# Mutating a minibinder against an ArsR family transcriptional regulator

The target is an ArsR family transcriptional regulator from Alphaproteobacteria.

Target sequence: MTEGFRDFTAESRRVFILRLLVEDGGSLNESVIFRGSEHGFSKRTTRDEIRADLDLLRERGCVTEEWFKGKLRVVSITDRGTDAAQGKIFVAGVEQSRWEDR

Starting binder: SLDEIFRRMFNVLFGKGEDKLYDQVVRIFTKKFTEAGLSDSEDQFVAVSFALDKLYETMEKEKLNDESLEKAMEKAAEEVIKELLQ

Folding the sequences together gives this model.
């Protein structure tokens, strides 16, 4: 895969999402992740950015998803996602950094 | 469980120390959605999750007293009923 196409803001937002999931019991719906990111990461966070982040995190094995009645996506962190949230492993598209507040 | 997931979603939006608000939300939303014929637990989970976001949005825009807060909960549930059953 070609290197050099990094979006560091998105990588930081994605590790924030994983940390939000870890802190809040491991499963949240998409809207709640959006609201938590608005408050805790950036007021300029959009729903489209969150959707793309969750798709990438699923593709990287950091989360799983379940759809309820085809209308509500609930996203759950995996063991790999937890390790990435803690900075223990590198995951492409996710910032690797020490979780100082834990 | 779906109840545990809903509580976690509530805590992200409103804070972990809001047990009175949580009990009101659960009571009012469950009553409204049951009365509207949403009897299966996944239907209710979807409905309460959407209503919670609507309530959050209202409370971010307005200062609410006890009476207007309960009205806002009912309105959020009614809006979801229209969206899901139409």
């Amino acid at each position: 895969m070609t290197e050099g196409f990094r979006d560091f803001t998105a990588e930081s937002r994605r590790v924030f999402i994983l940390r939000l999931l870890v802190e809040d019991g491991g499963s949240l719906n998409e809207s709640v992740i959006f609201r938590g990111s608005e408050h805790g990461f950036s007021k300029r966070t959009t729903r489209d950015e969150i959707r793309a982040d969750l798709d990438l995190l699923r593709e990287r094995g950091c989360v799983t998803e379940e759809w309820f009645k085809g209308k509500l996506r609930v996203v759950s962190i995996t063991d790999r996602g937890t390790d990435a949230a803690q900075g223990k492993i590198f995951v492409a598209g996710v910032e690797q950094s020490r979780w100082e507040d834990r | 469980s779906l109840d545990e997931i809903f509580r976690r979603m509530f805590n992200v939006l409103f804070g972990k120390g809001e047990d009175k608000l949580y009990d009101q939300v659960v009571r009012i939303f469950t009553k409204k959605f049951t009365e509207a014929g949403l009897s299966d637990s996944e239907d209710q989970f979807v409905a309460v999750s959407f209503a919670l976001d609507k309530l959050y949005e209202t409370m971010e825009k307005e200062k609410l007293n006890d009476e207007s807060l309960e009205k806002a909960m009912e309105k959020a549930a009614e809006e979801v009923i229209k969206e899901l059953l139409q």

All structures here are predicted, and every verdict on binding is computed from them rather than measured.

## The charged contacts of the loop and helix 3

Round 1 tries D40I+D53E on the starting design, our baseline. Binder Asp40, in a loop, forms a salt bridge with target Lys69, while Asp53 on helix 3 pairs with target Arg35 and Arg47. The predicted effect is much weaker binding, so the baseline stays. Ile40 makes no steady contact, whereas Glu53 keeps the arginine pairing and hydrogen-bonds to target Ser31. The lost lysine bridge may matter, as may glutamate's extra length.

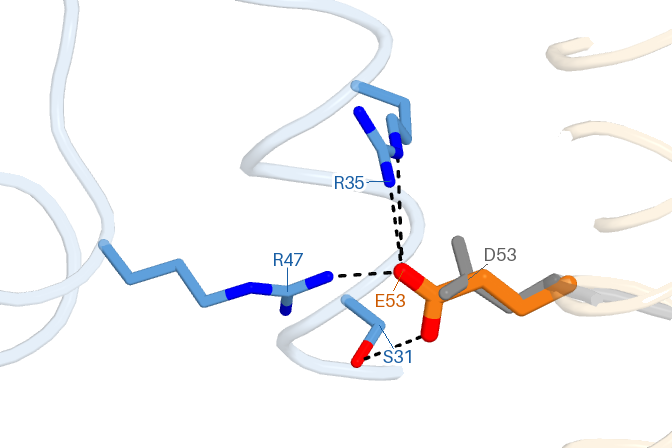
D53E, with the old side chain gray, the new one orange, and target Ser31, Arg35 and Arg47 blue. Throughout, dashed lines are the polar contacts of just the one model drawn; the discussion ignores those that don't recur across predictions.

Round 2 makes E42D+D43H+D53H. Besides Asp53, this changes binder Glu42, which rests on target Phe68 near the like-charged Glu66, and Asp43, which pairs with target Lys69. The binder is predicted to bind far less readily. No reliable placement emerges, plausibly because mostly neutral histidines cannot replace acids facing positive charges.

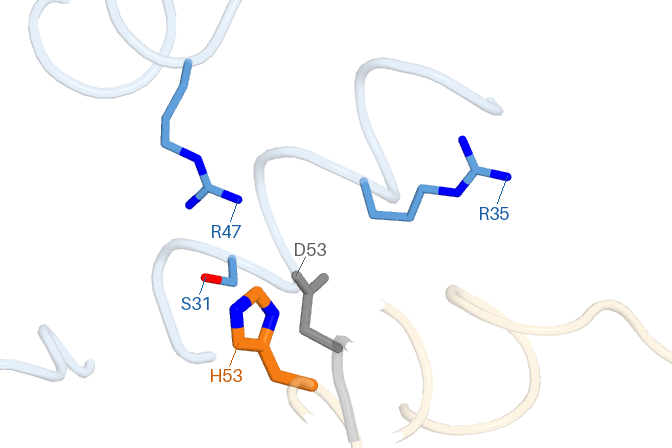
D53H beside target Ser31, Arg35 and Arg47.

## Helix 1 and its partners across the interface

Round 3 tests R8K+F45I. Binder Arg8 on helix 1 touches target Asp24 and hydrogen-bonds to the Gly25 backbone; Phe45 on helix 3 covers target Phe68, Leu72 and Val74. The computed call is much worse. Lys8 preserves arginine's contacts, but Ile45 reaches only Phe68, and helix 1 loses packing elsewhere. Isoleucine may be too small for this hydrophobic patch.

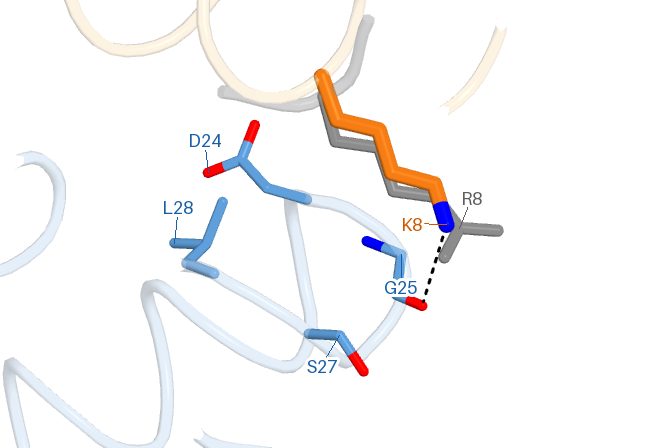
R8K beside target Asp24, Gly25, Ser27 and Leu28.

Round 4 brings R8F+V12L, changing Arg8 and binder Val12, which nestles against target Asp24, Leu28 and Val32. With these included, the binder is expected to fall far below the baseline. It shifts position: Phe8 meets target Leu20, Asp24 and Val32, losing the Gly25 hydrogen bond, and Leu12 moves to target His39. The added bulk probably does not fit the original arrangement.

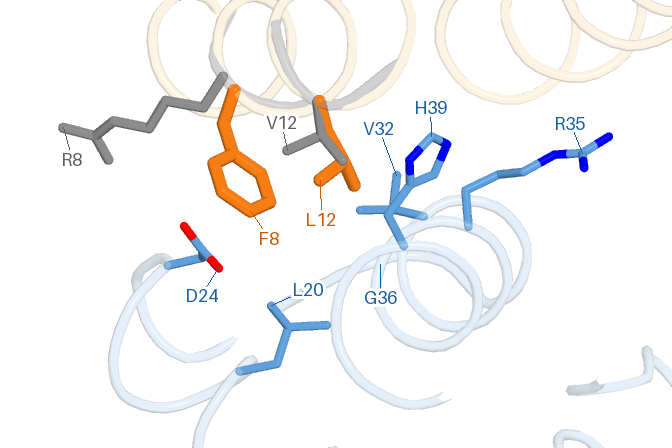
R8F+V12L, with the old binder laid onto the new pose, near target Leu20, Asp24, Val32 and His39.

Round 5 combines M9I+V12I+Y56W. Alongside Val12, binder Met9 lies against target Leu28, Asn29 and Val32, and Tyr56 on helix 3 leans on target Arg35. This variant loses much of its predicted affinity. Its position becomes uncertain. Isoleucine branches close to the backbone and may crowd helix 1's contact face, though tryptophan could also contribute.

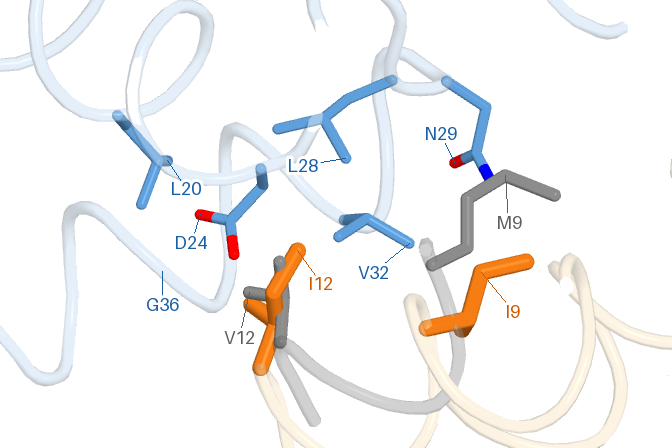
M9I+V12I near target Asp24, Leu28, Asn29 and Val32.

## Contacts around the target's strands and Arg35

Round 6 tries D40E+E42Q, at the binder acids that meet target Lys69 and Phe68, respectively. The predicted outlook is strongly negative. Yet Glu40 keeps the salt bridge, and Gln42 keeps its packing while removing the like charge near target Glu66. The contacts do not explain this loss.

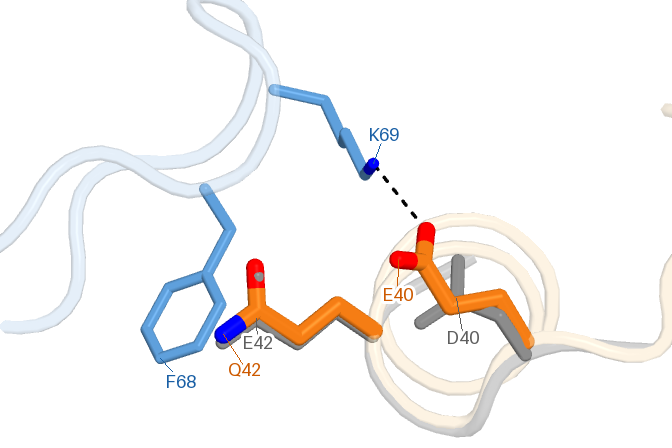
D40E+E42Q beside target Phe68 and Lys69.

Round 7 makes I5K+K63P. Binder Ile5 on helix 1 touches target Ser27 and Val74; Lys63, in a binder loop, has no steady partner. Binding is predicted to get much weaker. The model finds no convincing complex. Lysine may bring charge to a spot that prefers a nonpolar group, or proline may distort the loop.

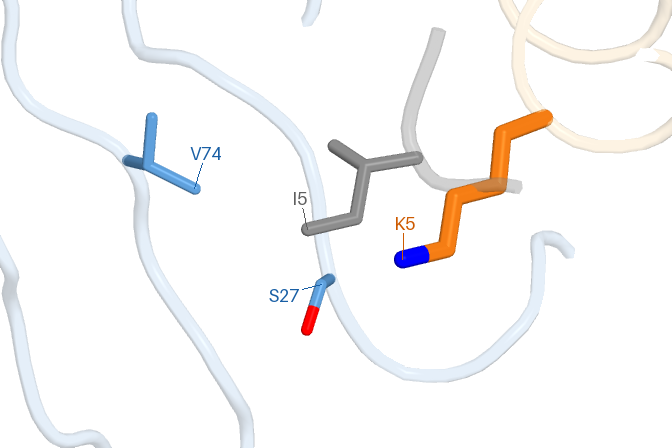
I5K beside target Ser27 and Val74.

Round 8 tests L13I+D40E+D53H. Binder Leu13 on helix 1 contacts target Val32 and Arg35, and the two aspartates make the salt bridges seen earlier. The modelled binder engages the target far less readily. As in round 2, a design carrying His53 cannot be placed reliably, which casts suspicion on the lost charge without isolating it.

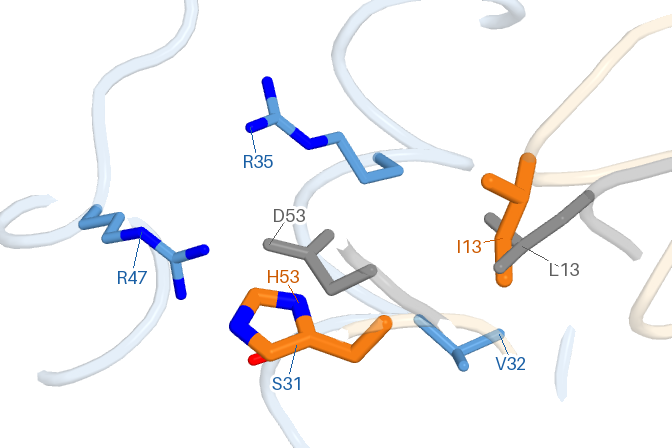
L13I+D53H near target Ser31, Val32, Arg35 and Arg47.

Round 9 pairs R8K+L13V, at the binder's contacts with target Asp24 and Gly25 and with Val32 and Arg35. The prediction is much worse. Lys8 loses Gly25 this time, while Val13 keeps leucine's partners and gains a backbone hydrogen bond to target His39. Binder residues 2, 5 and 9 lose packing, suggesting that helix 1 sits less snugly.

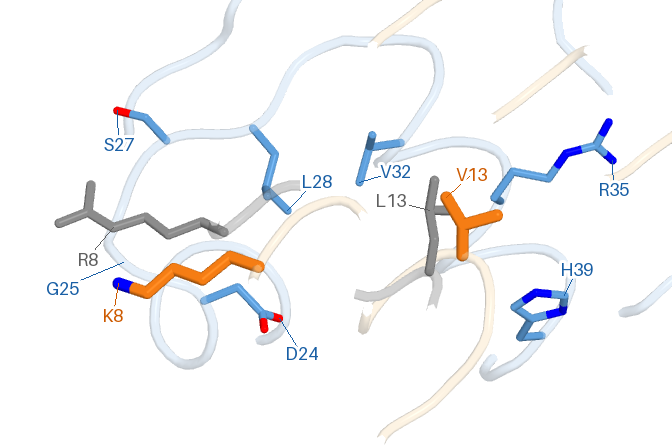
R8K+L13V near target Asp24, Gly25, Val32, Arg35 and His39.

Round 10 introduces L2F+V12S+D43E. Binder Leu2 touches target Phe68, Val12 sits by target Asp24, Leu28 and Val32, and Asp43 pairs with target Lys69. This binder is expected to underperform the baseline, though less severely than the preceding variants. Phe2 retains Phe68, and Ser12 hydrogen-bonds to Asp24 but gives up Leu28 and Val32. Glu43 only grazes Lys69. The new polar contact may partly offset these losses.

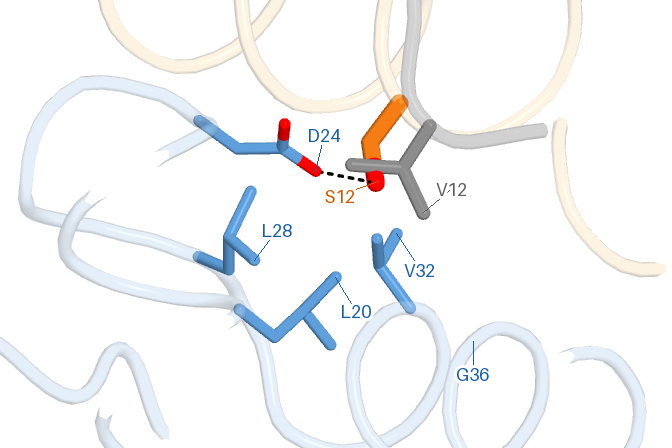
V12S near target Asp24, Leu28 and Val32.

Round 11 applies S49M+Y56F+E57W along helix 3. Binder Ser49 sits against target Leu72, Tyr56 leans on target Arg35, and Glu57 forms a salt bridge with that arginine. The variant's predicted affinity drops sharply. No trustworthy arrangement is found. Methionine may overfill serine's space, while the other mutations strip polar groups from beside a charge.

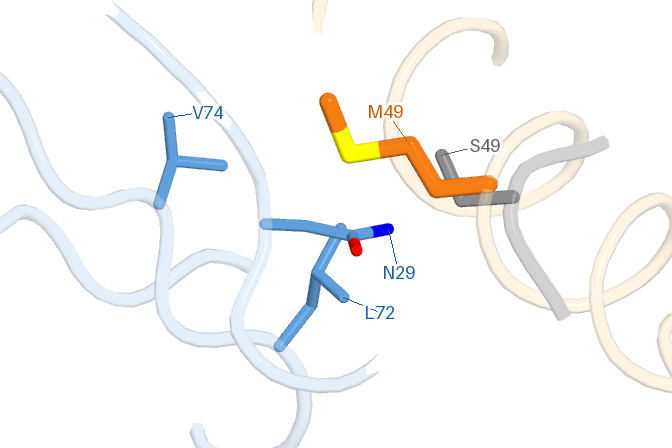
S49M near target Asn29, Leu72 and Val74.

## The surface around target Leu28, Ser31 and Val32

Round 12 tries R8M+M9L, where binder Arg8 meets target Asp24 and Gly25, and Met9 meets target Leu28, Asn29 and Val32. The computed outlook is strongly negative. Leu9 keeps methionine's partners, but Met8 merely touches Gly25, and binder Glu57 loses its salt bridge. Methionine's inability to donate arginine's hydrogen bond is one possible cause.

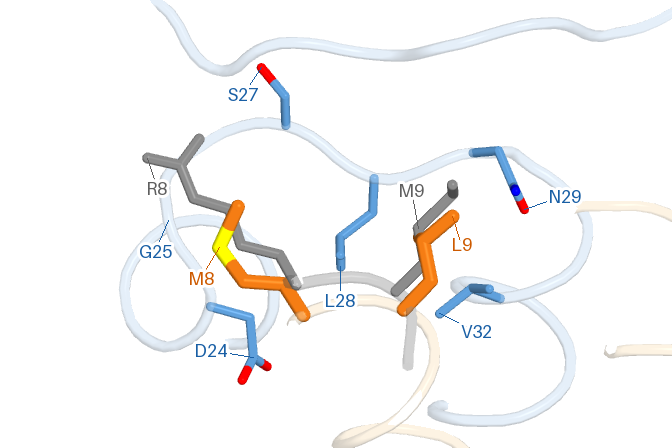
R8M+M9L near target Asp24, Gly25, Leu28, Asn29 and Val32.

Round 13 makes V12A+D53E+E57R, changing the binder valine beside target Leu28 and Val32 and the acids paired with target Arg35. The expected result is much weaker binding. Ala12 reaches only target Asp24, Glu53 keeps its salt bridges, and Arg57 puts positive charge next to Arg35. Lost packing and repulsion could both contribute.

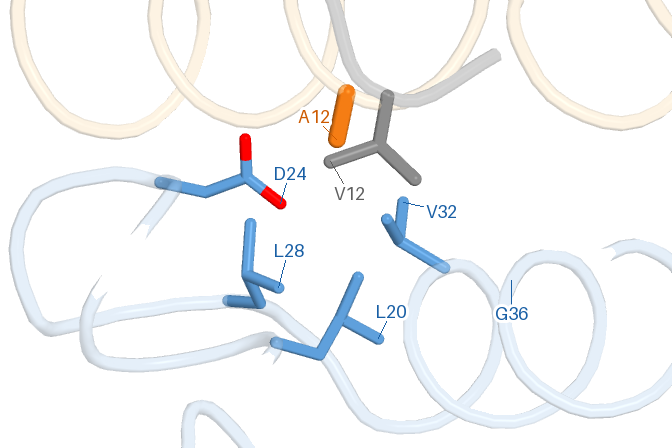
V12A near target Asp24, Leu28 and Val32.

Round 14 tests F50H+D53L. Binder Phe50 on helix 3 lies against target Lys71 and Leu72, and Asp53 pairs with the target arginines. The binder is predicted to bind far less readily. His50 keeps its neighbors and adds a hydrogen bond to the Lys71 backbone, but Leu53 touches only target Ser31. Leaving the arginines without this acid probably outweighs the gain.

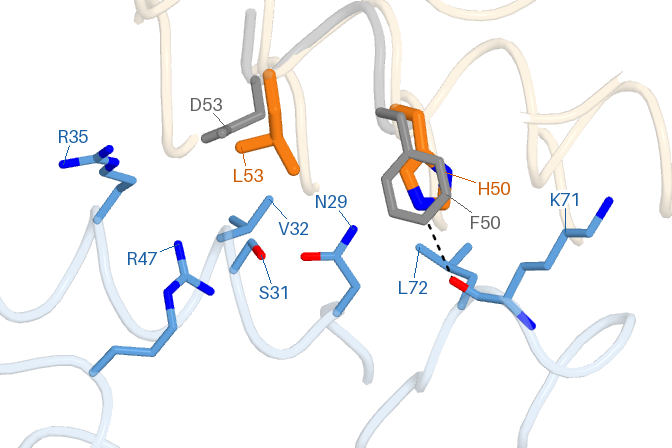
F50H+D53L near target Ser31, Arg35, Arg47, Lys71 and Leu72.

Round 15 combines M9F+A47S+N65D. Binder Met9 contacts target Leu28, Asn29 and Val32, while binder Ala47 and Asn65 have no steady partners. The computed call is better, and all three mutations enter the baseline. Phe9 keeps the same neighbors, Ser47 and Asp65 make no steady contact, and binder Ile5 and Arg8 lose some packing. A flat ring may fill this site better than the isoleucine or leucine tried earlier, although its contribution is not isolated.

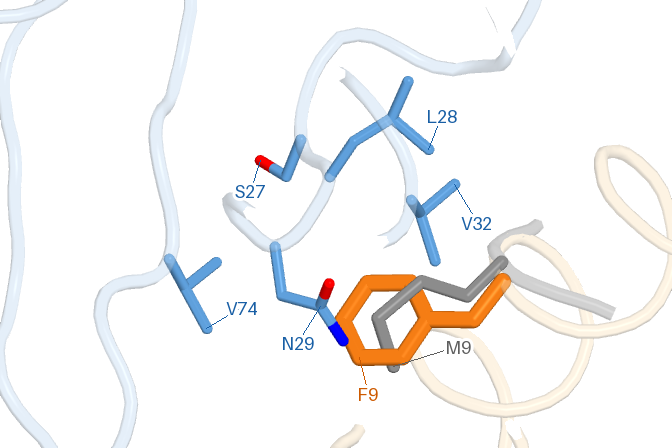
M9F near target Leu28, Asn29 and Val32.

Round 16 adds I5L+S41P. In the new baseline, neither binder Ile5 nor Ser41, at the start of helix 3, touches the target steadily. With these included, the binder is expected to outbind the baseline, so both are kept. Leu5 just brushes target Ser27 and Pro41 has no steady partner, so contacts explain little. Leucine favors helices and proline often suits a helix's first turn, so the benefit may lie in the binder's own fold.

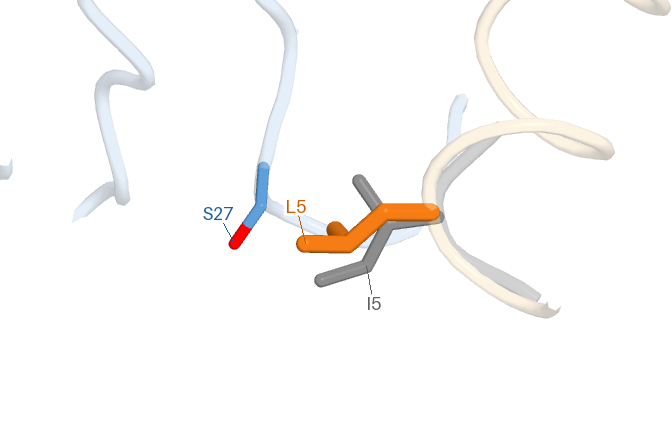
I5L beside target Ser27.

## The hydrophobic patch and the arginine site

Round 17 tries L5Q+F45V+D53W. Binder Leu5 grazes target Ser27, Phe45 covers target Phe68, Leu72 and Val74, and Asp53 now touches target Ser31 as well as the arginines. The variant loses much of its predicted affinity. It has no dependable position, plausibly because valine underfills the patch and bulky tryptophan removes the charge pairing.

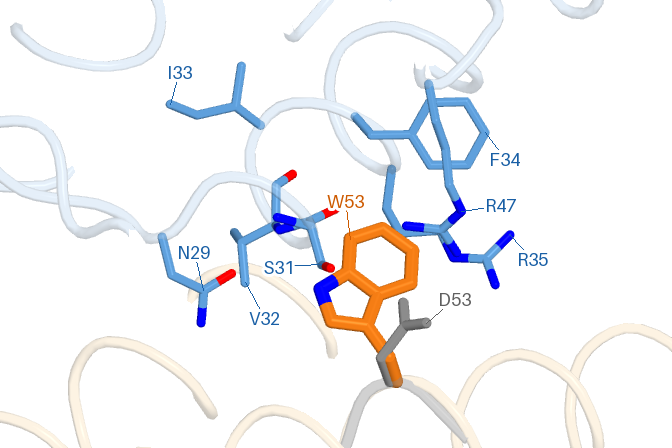
D53W, laid onto the earlier design's pose, near target Ser31, Arg35 and Arg47.

Round 18 makes F45Y+V46T+Y56E. Binder Phe45 and Val46 share target Phe68 and Leu72, with Val46 also reaching Lys69 and Lys71; Tyr56 leans on target Arg35. The modelled outlook is strongly negative. The binder shifts, leaving Tyr45 only skimming target Leu28 and Thr46 without the lysines, although Glu56 pairs with Arg35. The added hydroxyls may suit this nonpolar patch poorly.

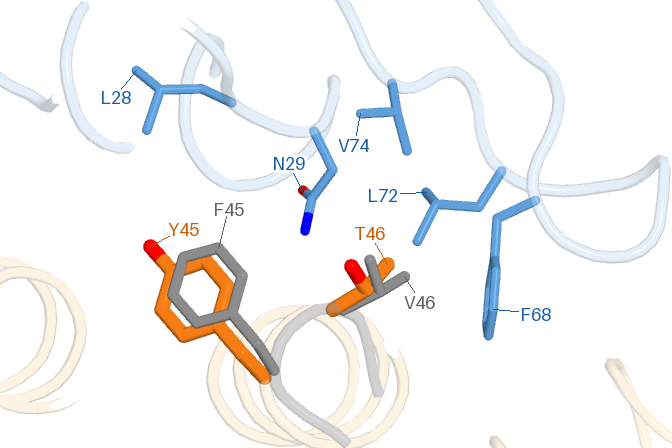
F45Y+V46T, with the old binder laid onto the new pose, near target Leu28, Phe68, Leu72 and Val74.

Round 19 tests V12H+Y56D, replacing binder Val12 beside target Asp24, Leu28 and Val32, and Tyr56 beside target Arg35. The computed effect is much weaker binding. His12 hydrogen-bonds to Asp24 and Asp56 pairs with Arg35 and Arg47, but the binder shifts, and its Leu2 and Arg8 leave target Phe68 and Gly25. As in round 4, a larger residue 12 may displace helix 1.

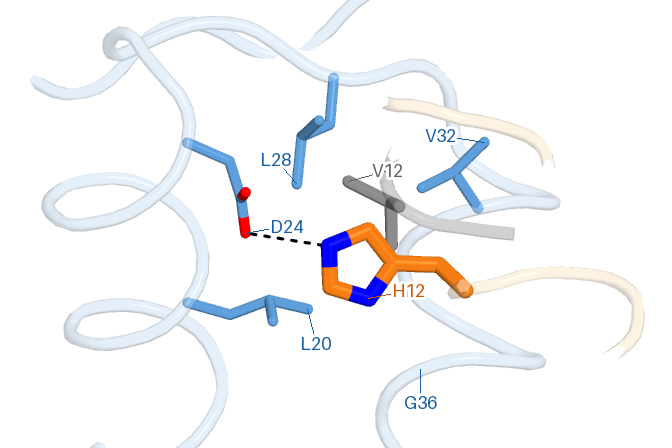
V12H near target Leu20, Asp24, Leu28 and Val32.

## What the target asks of a binder

The best design comes from round 16 and carries I5L+M9F+S41P+A47S+N65D. Its interface is modelled with confidence, and its predicted binding is far better than the starting design's.

Final binder: SLDELFRRFFNVLFGKGEDKLYDQVVRIFTKKFTEAGLSDPEDQFVSVSFALDKLYETMEKEKLDDESLEKAMEKAAEEVIKELLQ

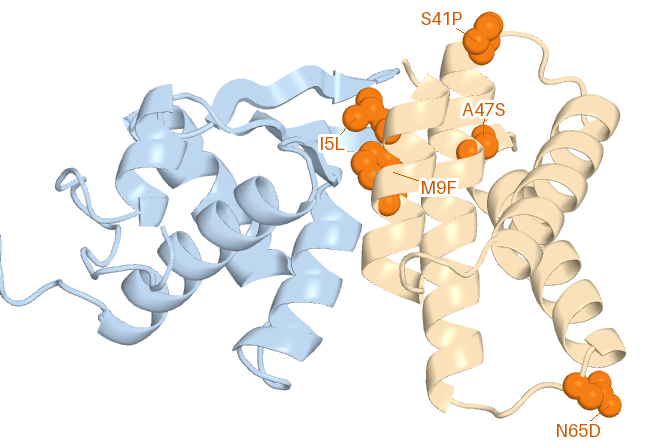
The final complex, with the target pale blue, the binder pale orange, and side chains that differ from the start as orange spheres.

Because mutations always come in groups, preferences at single positions remain inferences. On binder helix 1, the predictions favor Phe9 and a compact Val12 against target Leu28 and Val32, with Leu13 beside them and Arg8 hydrogen-bonding to the target's Gly25 backbone. On helix 3, they favor nonpolar Phe45, Val46 and Phe50, with a small Ser49, over the target strands bearing Phe68, Leu72 and Val74.

They also favor short acids facing the target's positive charges: binder Asp40 and Asp43 at Lys69, and Asp53 at Arg35 and Arg47, with Tyr56 resting on Arg35. Helix-friendly Leu5 and Pro41 may help with little direct contact.

The predictions argue against resizing binder residue 12, shrinking or hydroxylating Phe45, neutralizing or lengthening those acids, and placing positive charge beside target Arg35. They give no support to trading close nonpolar packing for an extra hydrogen bond or salt bridge.